Biochemist: The target is the head-tail connector protein from Limosilactobacillus: MKEGLEMATIDEDLASFKAALVLDYITDDDSQLIKGYITTAQSYVQNAVDPAADLTKYPQYRFAYLMLAESWYLNRDVDMEKTPYQVLSCIQQLRGFIGVKP

The starting design is a minibinder: GPVASVVIERDADGRETYRFYVEVDGERYLLLVFPMPSPDARLSDEDVDMALRYVHLYGEELEARQ

Modelled complex:
Amino acid sequence: MKEGLEMATIDEDLASFKAALVLDYITDDDSQLIKGYITTAQSYVQNAVDPAADLTKYPQYRFAYLMLAESWYLNRDVDMEKTPYQVLSCIQQLRGFIGVKP
Amino acid sequence: GPVASVVIERDADGRETYRFYVEVDGERYLLLVFPMPSPDARLSDEDVDMALRYVHLYGEELEARQ
Repeated sequence: MKEGLEMATIDEDLASFKAALVLDYITDDDSQLIKGYITTAQSYVQNAVDPAADLTKYPQYRFAYLMLAESWYLNRDVDMEKTPYQVLSCIQQLRGFIGVKP
Repeated sequence: GPVASVVIERDADGRETYRFYVEVDGERYLLLVFPMPSPDARLSDEDVDMALRYVHLYGEELEARQ
């Protein structure tokens, strides 16, 4: 199996999500719910920056989608659609990094 | 182990910028920068703590991948 430069896996992202929120125990159903939020947040941030760009080399990408997923998870009962300022700031910074033409 | 830290810089207009670093094996990495949109805007203590946790976790991942 070839080794190369690898981005974080969904299982690594789930572990970081759980560590940041101090979630010591969750069911398989809760894990699938959280993975869904992470996957959706990855797509949201990607599309907000540039659907075609490779964002994986910028730590701001992972921080942005994890913080967004946490916000959606923690606020799922509040029925509010707001993006945390920290996530918006990361998106703007990523756009700056990519705005230099390919 | 990794050491996460935050530095808060204030400009002449009173706007703060939060810069989050992690130090791993003597190397210091700037990971998150949050310039506030107005002189009255601040990150809450909770937001600062969460960002510190994420940059620390990033540092642990860097250390493990060596």

Structural biologist: Every structure and binding change here is computed by a structure prediction model, not measured.

Biochemist: Do V33→E in the binder's third strand and P37→L in the following loop help or hurt?

Structural biologist: They help greatly in the prediction, and this becomes the reference. Position 33 keeps its backbone hydrogen bond to target Q93. Binder positions 36 and 37 lose target Y85, while Y18 and F34 gain it, F34 with a backbone hydrogen bond. Neither substitution can take sole credit.

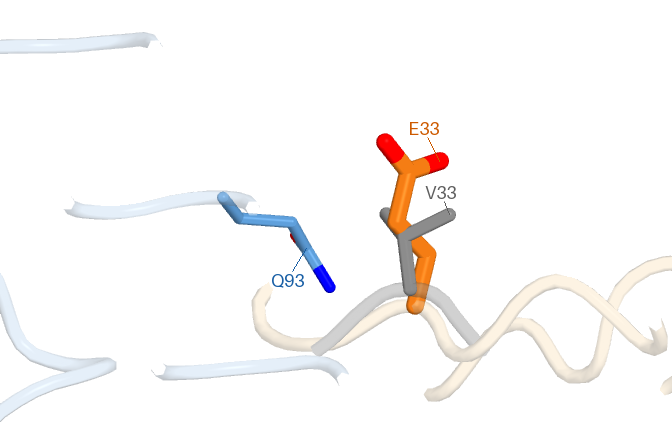
V33→E beside target Q93, with the old side chain gray, the new one orange and the target blue. In every panel, a dashed line is a polar contact in that particular model; the text counts only contacts that most of the models share.

Biochemist: Estimate whether L37→P with Y54→N, in the binder's helix, improves, impairs or maintains binding.

Structural biologist: Likely impairs, so the reference stays. Asparagine keeps tyrosine's hydrogen bond to target E70 and its contact with F63, but loses S16, A20 and L66. Proline regains target Y85, while binder F34 loses its hydrogen bond there. Either substitution could be responsible.

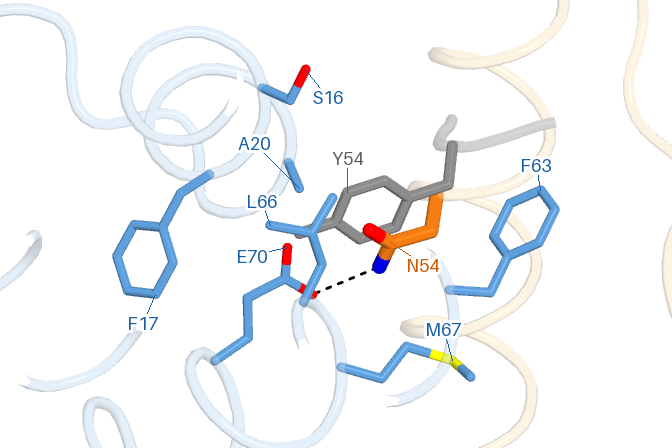
Y54→N with target residues including A20, F63, L66 and E70.

Biochemist: How would E33→K change the interaction?

Structural biologist: It is predicted to weaken it sharply, leaving no reliable binding arrangement. Glutamate's bond to target Q93 uses the backbone, which lysine also has. Positive charge may be unwelcome here, but the contacts don't show why.

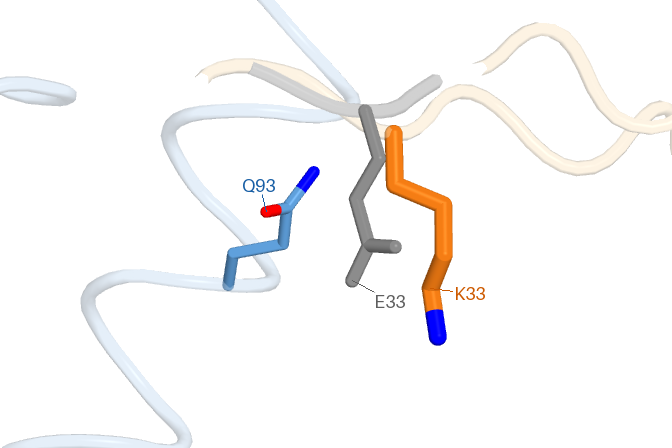
E33→K beside target Q93.

Biochemist: Is D47→I, in the helix, beneficial, detrimental or neutral?

Structural biologist: Strongly detrimental, as modelled. Aspartate hydrogen-bonds to target Q86, and with isoleucine the binder cannot be placed confidently. A branched hydrocarbon may be a poor neighbor for that polar amide.

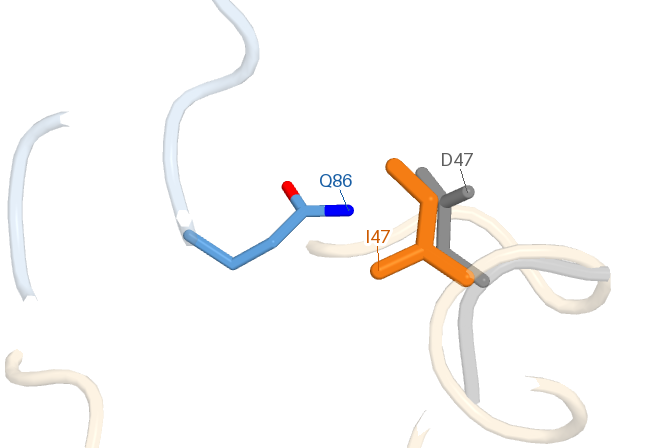
D47→I laid onto the earlier design's pose, beside target Q86.

Biochemist: What does A41→Y, in a loop, do to affinity?

Structural biologist: It lowers predicted affinity a great deal. Both side chains touch target Y85, which gains binder L37 and loses Y18. The larger ring may disturb the local fit, though this exchange hardly explains so large a drop.

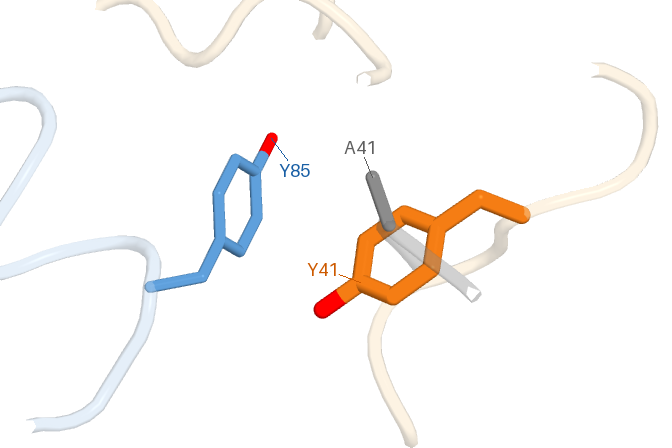
A41→Y beside target Y85, with the old binder laid onto the new pose.

Biochemist: Does Y54→N with L57→A, both in the helix, help or hurt?

Structural biologist: The pair is predicted to help, and both enter the reference. Asparagine again holds target F63 and E70, and alanine still reaches S16. Smaller side chains may let the helix sit more comfortably. Y54→N also appears in the weaker pair with L37→P, so its own effect remains unclear.

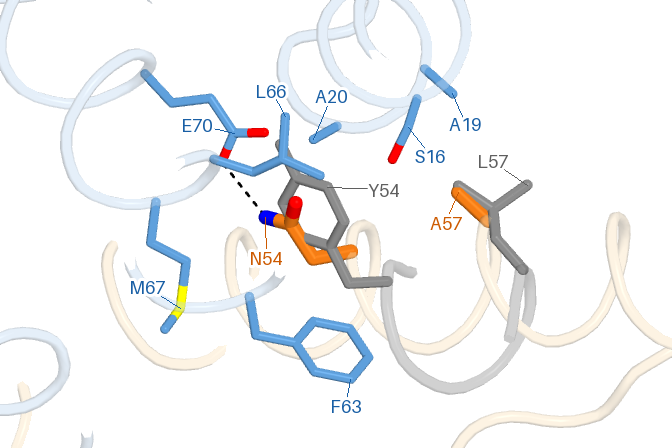
Y54→N and L57→A with target residues including S16, F63 and E70.

Biochemist: What is your estimate for R53→E, also in the helix?

Structural biologist: It likely impairs binding severely, and the modelled docking becomes uncertain. Arginine lies against target A20 and V22 and hydrogen-bonds to the A20 backbone. Glutamate is shorter and cannot donate to a backbone carbonyl, which may explain the loss.

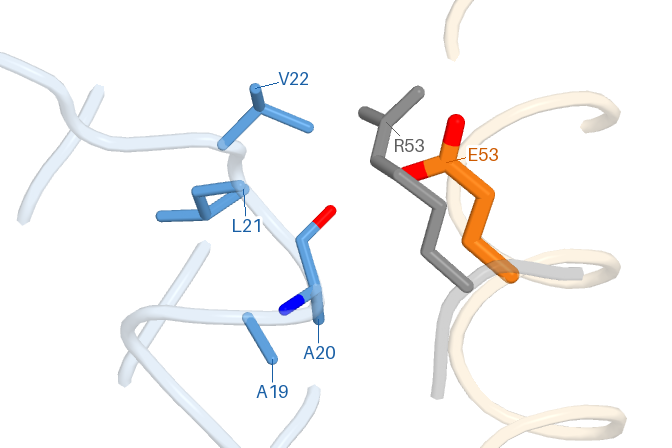
R53→E with target A19, A20, L21 and V22.

Biochemist: How would V55→L with E61→A, along the same helix, change the interaction?

Structural biologist: They are expected to weaken it greatly, with no dependable placement. In the reference, valine touches target F63 and glutamate forms a salt bridge with target R62. Crowding or the lost charge could be responsible, and this step cannot separate them.

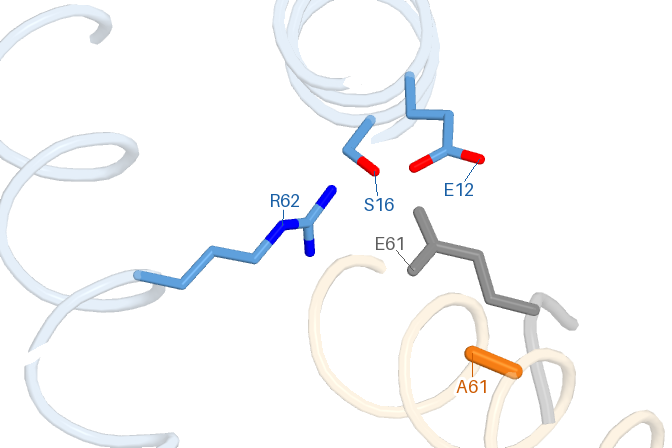
E61→A with target E12, S16 and R62.

Biochemist: Which label fits G59→V, in the helix?

Structural biologist: Neutral, by prediction, so glycine stays. Neither residue touches the target consistently. Binder E61 gains a hydrogen bond to target S16 but approaches the like-charged E12, while binder L31 and R65 lose target F63 and L5, respectively. These shifts may offset one another.

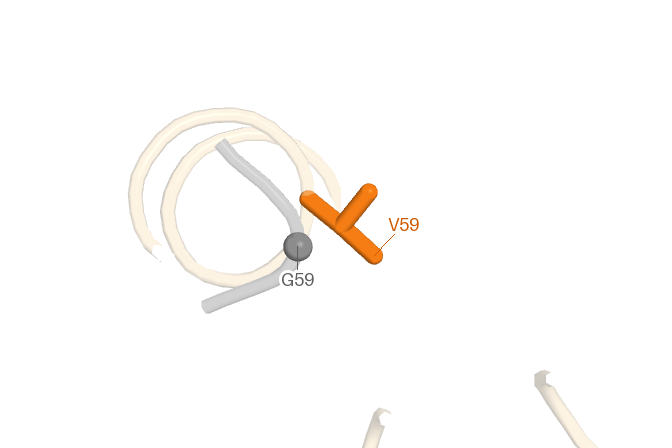
G59→V, with no target residue close enough to be drawn.

Biochemist: What does L32→K, in the third strand, do to affinity?

Structural biologist: Predicted affinity falls steeply, and no convincing complex emerges. Leucine rests against the ring of target F63, a nonpolar setting that probably suits a charged amine poorly.

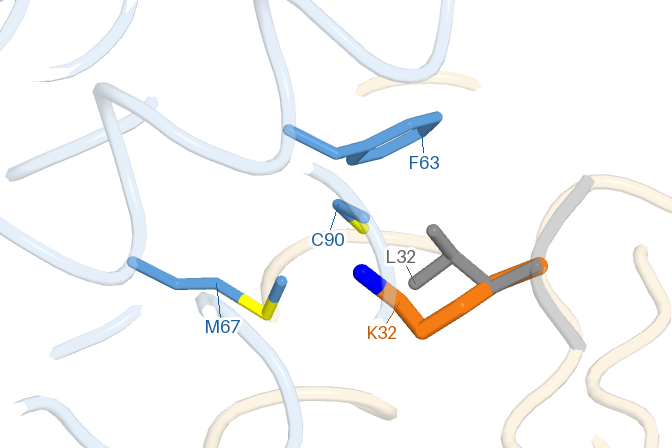
L32→K laid onto the earlier design's pose, with target F63, M67 and C90.

Biochemist: Does L32→I help or hurt?

Structural biologist: It hurts badly in the prediction, again leaving the placement uncertain. Isoleucine is as hydrophobic as leucine but branches closer to the backbone, which suggests that the fit against target F63 depends on shape too.

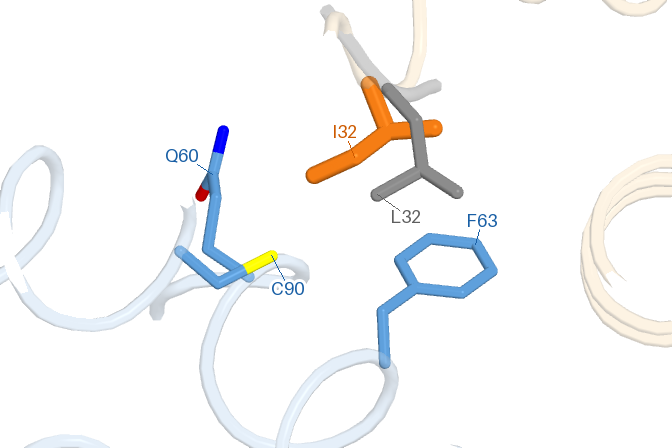
L32→I with target Q60, F63 and C90.

Biochemist: Would you estimate that A51→T, in the helix, improves, impairs or maintains binding?

Structural biologist: Likely improves, and the reference takes it up. Alanine only grazes target M67, whereas threonine hydrogen-bonds to target Q86, plausibly through its hydroxyl. Binder M36 and L37 also come against target Y85.

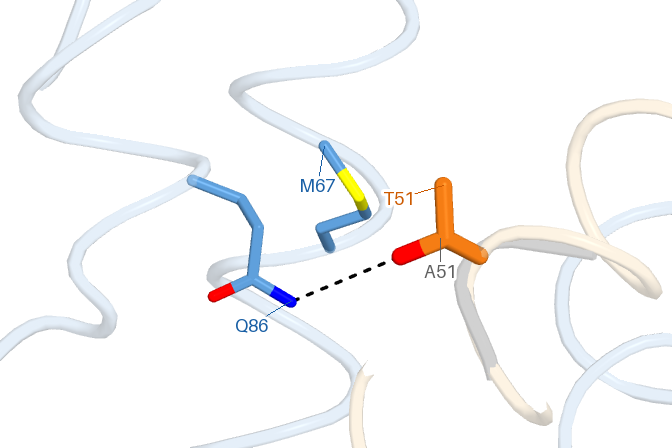
A51→T with target M67 and Q86.

Biochemist: How would E61→A alone change the interaction?

Structural biologist: It is predicted to strengthen it, giving a new reference. Alanine gives up the salt bridge to target R62 but keeps touching L5, and binder L62 gains target G4. Removing a charge near target E12 may help. This points to V55→L as the trouble in the earlier pair, although the reference has since gained T51.

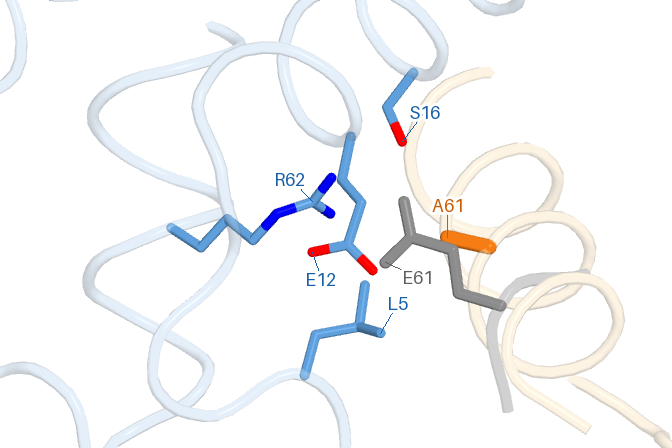
E61→A with target L5, E12, S16 and R62.

Biochemist: Is D47→G beneficial, detrimental or neutral?

Structural biologist: Very detrimental in the model, which cannot settle on a complex. Aspartate now lies against target Q86, with a backbone hydrogen bond between them. Glycine removes the side chain and may loosen the helix. Like the isoleucine result, this suggests that aspartate particularly suits the spot.

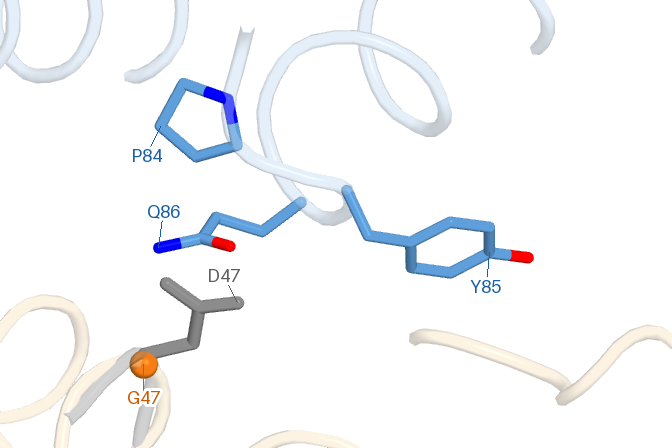
D47→G laid onto the earlier design's pose, with target P84, Y85 and Q86.

Biochemist: What do E27→G and L32→F, both in the third strand, do to affinity?

Structural biologist: They lower predicted affinity sharply, and the binding mode is unresolved. E27 has no lasting target contact, while L32 touches target Q60 and F63. An oversized ring would fit the other results at 32, but glycine could also destabilize the strand.

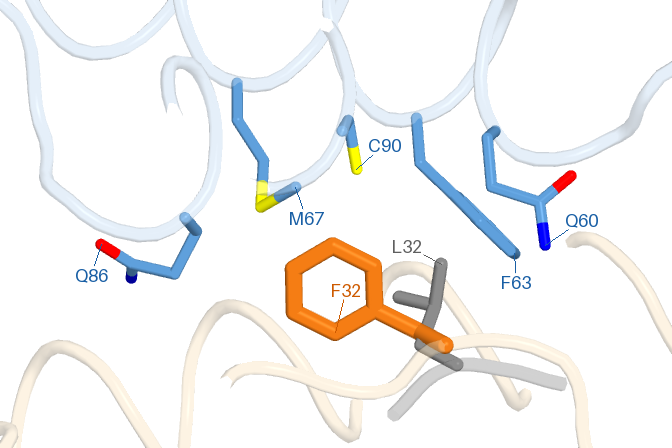
L32→F with target residues including Q60 and F63.

Biochemist: Do F34→E in that strand and R65→A in the helix help or hurt?

Structural biologist: They are predicted to hurt heavily, leaving no trustworthy arrangement. Phenylalanine covers target Q86, S89 and C90, while arginine touches target L5 and forms a salt bridge with E12. Burying a carboxylate or removing that bridge could each be costly.

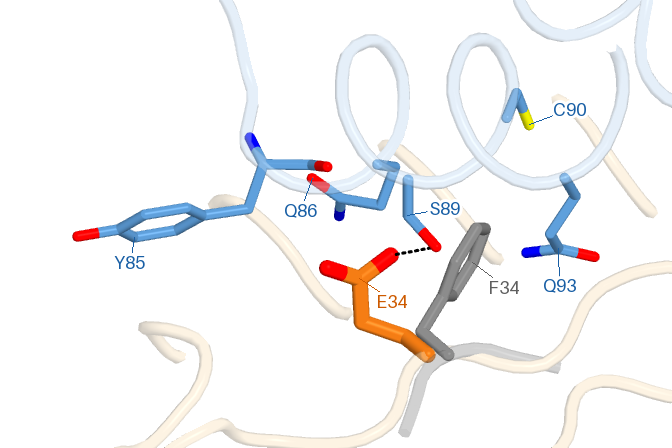
F34→E with target Y85, Q86, S89, C90 and Q93.

Biochemist: Estimate the effect of Y29→W in the third strand with L62→M in the helix.

Structural biologist: They likely impair binding greatly. Neither ring at 29 holds the target steadily, and methionine loses leucine's contacts with target G4 and L5. Binder Y58 and A61 also lose L5, and L32 loses target Q60. The grip on the target's N-terminal segment seems to slip, though either substitution could cause that.

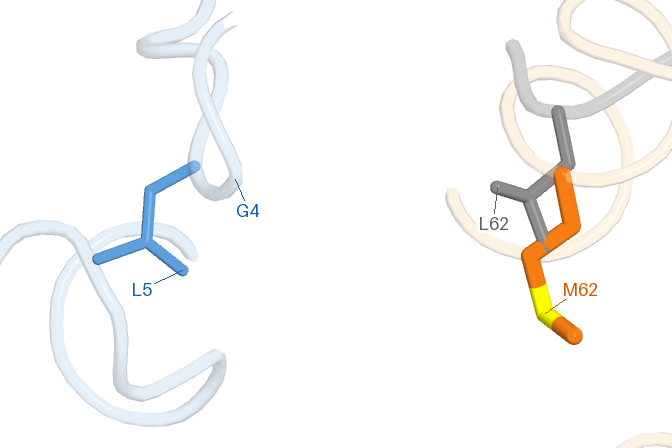
L62→M with target G4 and L5.

Biochemist: How would A57→P with Y58→L, in the helix, change the interaction?

Structural biologist: The expected weakening is large, and the binder's position becomes doubtful. Alanine touches target S16, and tyrosine spans target L5 and F63. Proline may kink the helix and leucine may not bridge that gap, but their effects are not separated.

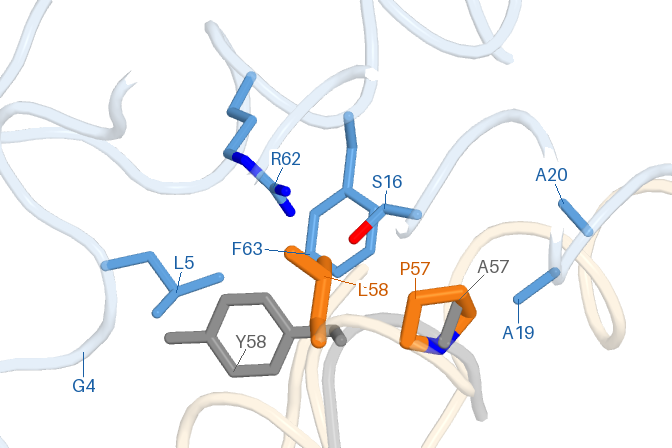
A57→P and Y58→L laid onto the earlier design's pose, with target residues including L5, S16 and F63.

Biochemist: Which design comes out best overall?

Structural biologist: The one carrying V33→E, P37→L, A51→T, Y54→N, L57→A and E61→A. It has a confidently modelled interface and is predicted to bind far better than the start: GPVASVVIERDADGRETYRFYVEVDGERYLLLEFPMLSPDARLSDEDVDMTLRNVHAYGEALEARQ

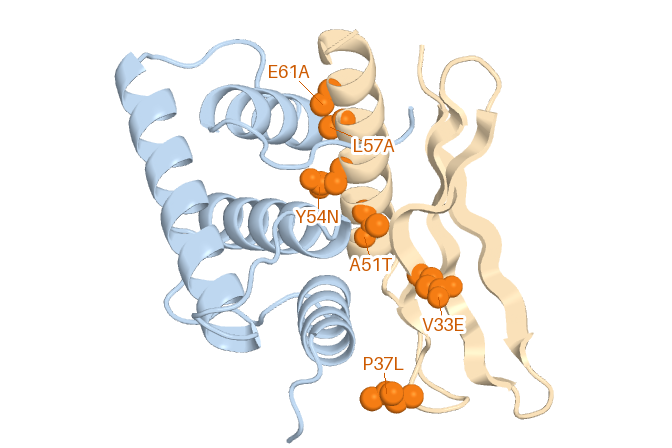
The final complex, with the target pale blue, the binder pale orange and side chains that differ from the start as orange spheres.

Biochemist: What does this target want from a binder?

Structural biologist: The predictions favor a nonpolar cluster around target F63, formed by binder L31, L32, V55 and Y58, with leucine specifically at 32. The strand makes backbone hydrogen bonds to target Q93 and Y85 and lays F34 across Q86, S89 and C90. Target Q86 prefers polar neighbors, binder D47 and T51.

Along the helix, they favor R53 beside target A20, N54 bonding to target E70 when paired with A57, and a small, uncharged residue at 61. Binder L62 and R65 hold target L5, with R65 also pairing with target E12. Support for F34, V55, Y58, L62 and R65 comes only from contacts and paired substitutions.

They disfavor lysine at 33, glutamate at 53, tyrosine at 41, isoleucine or glycine at 47, and even a conservative replacement of L32.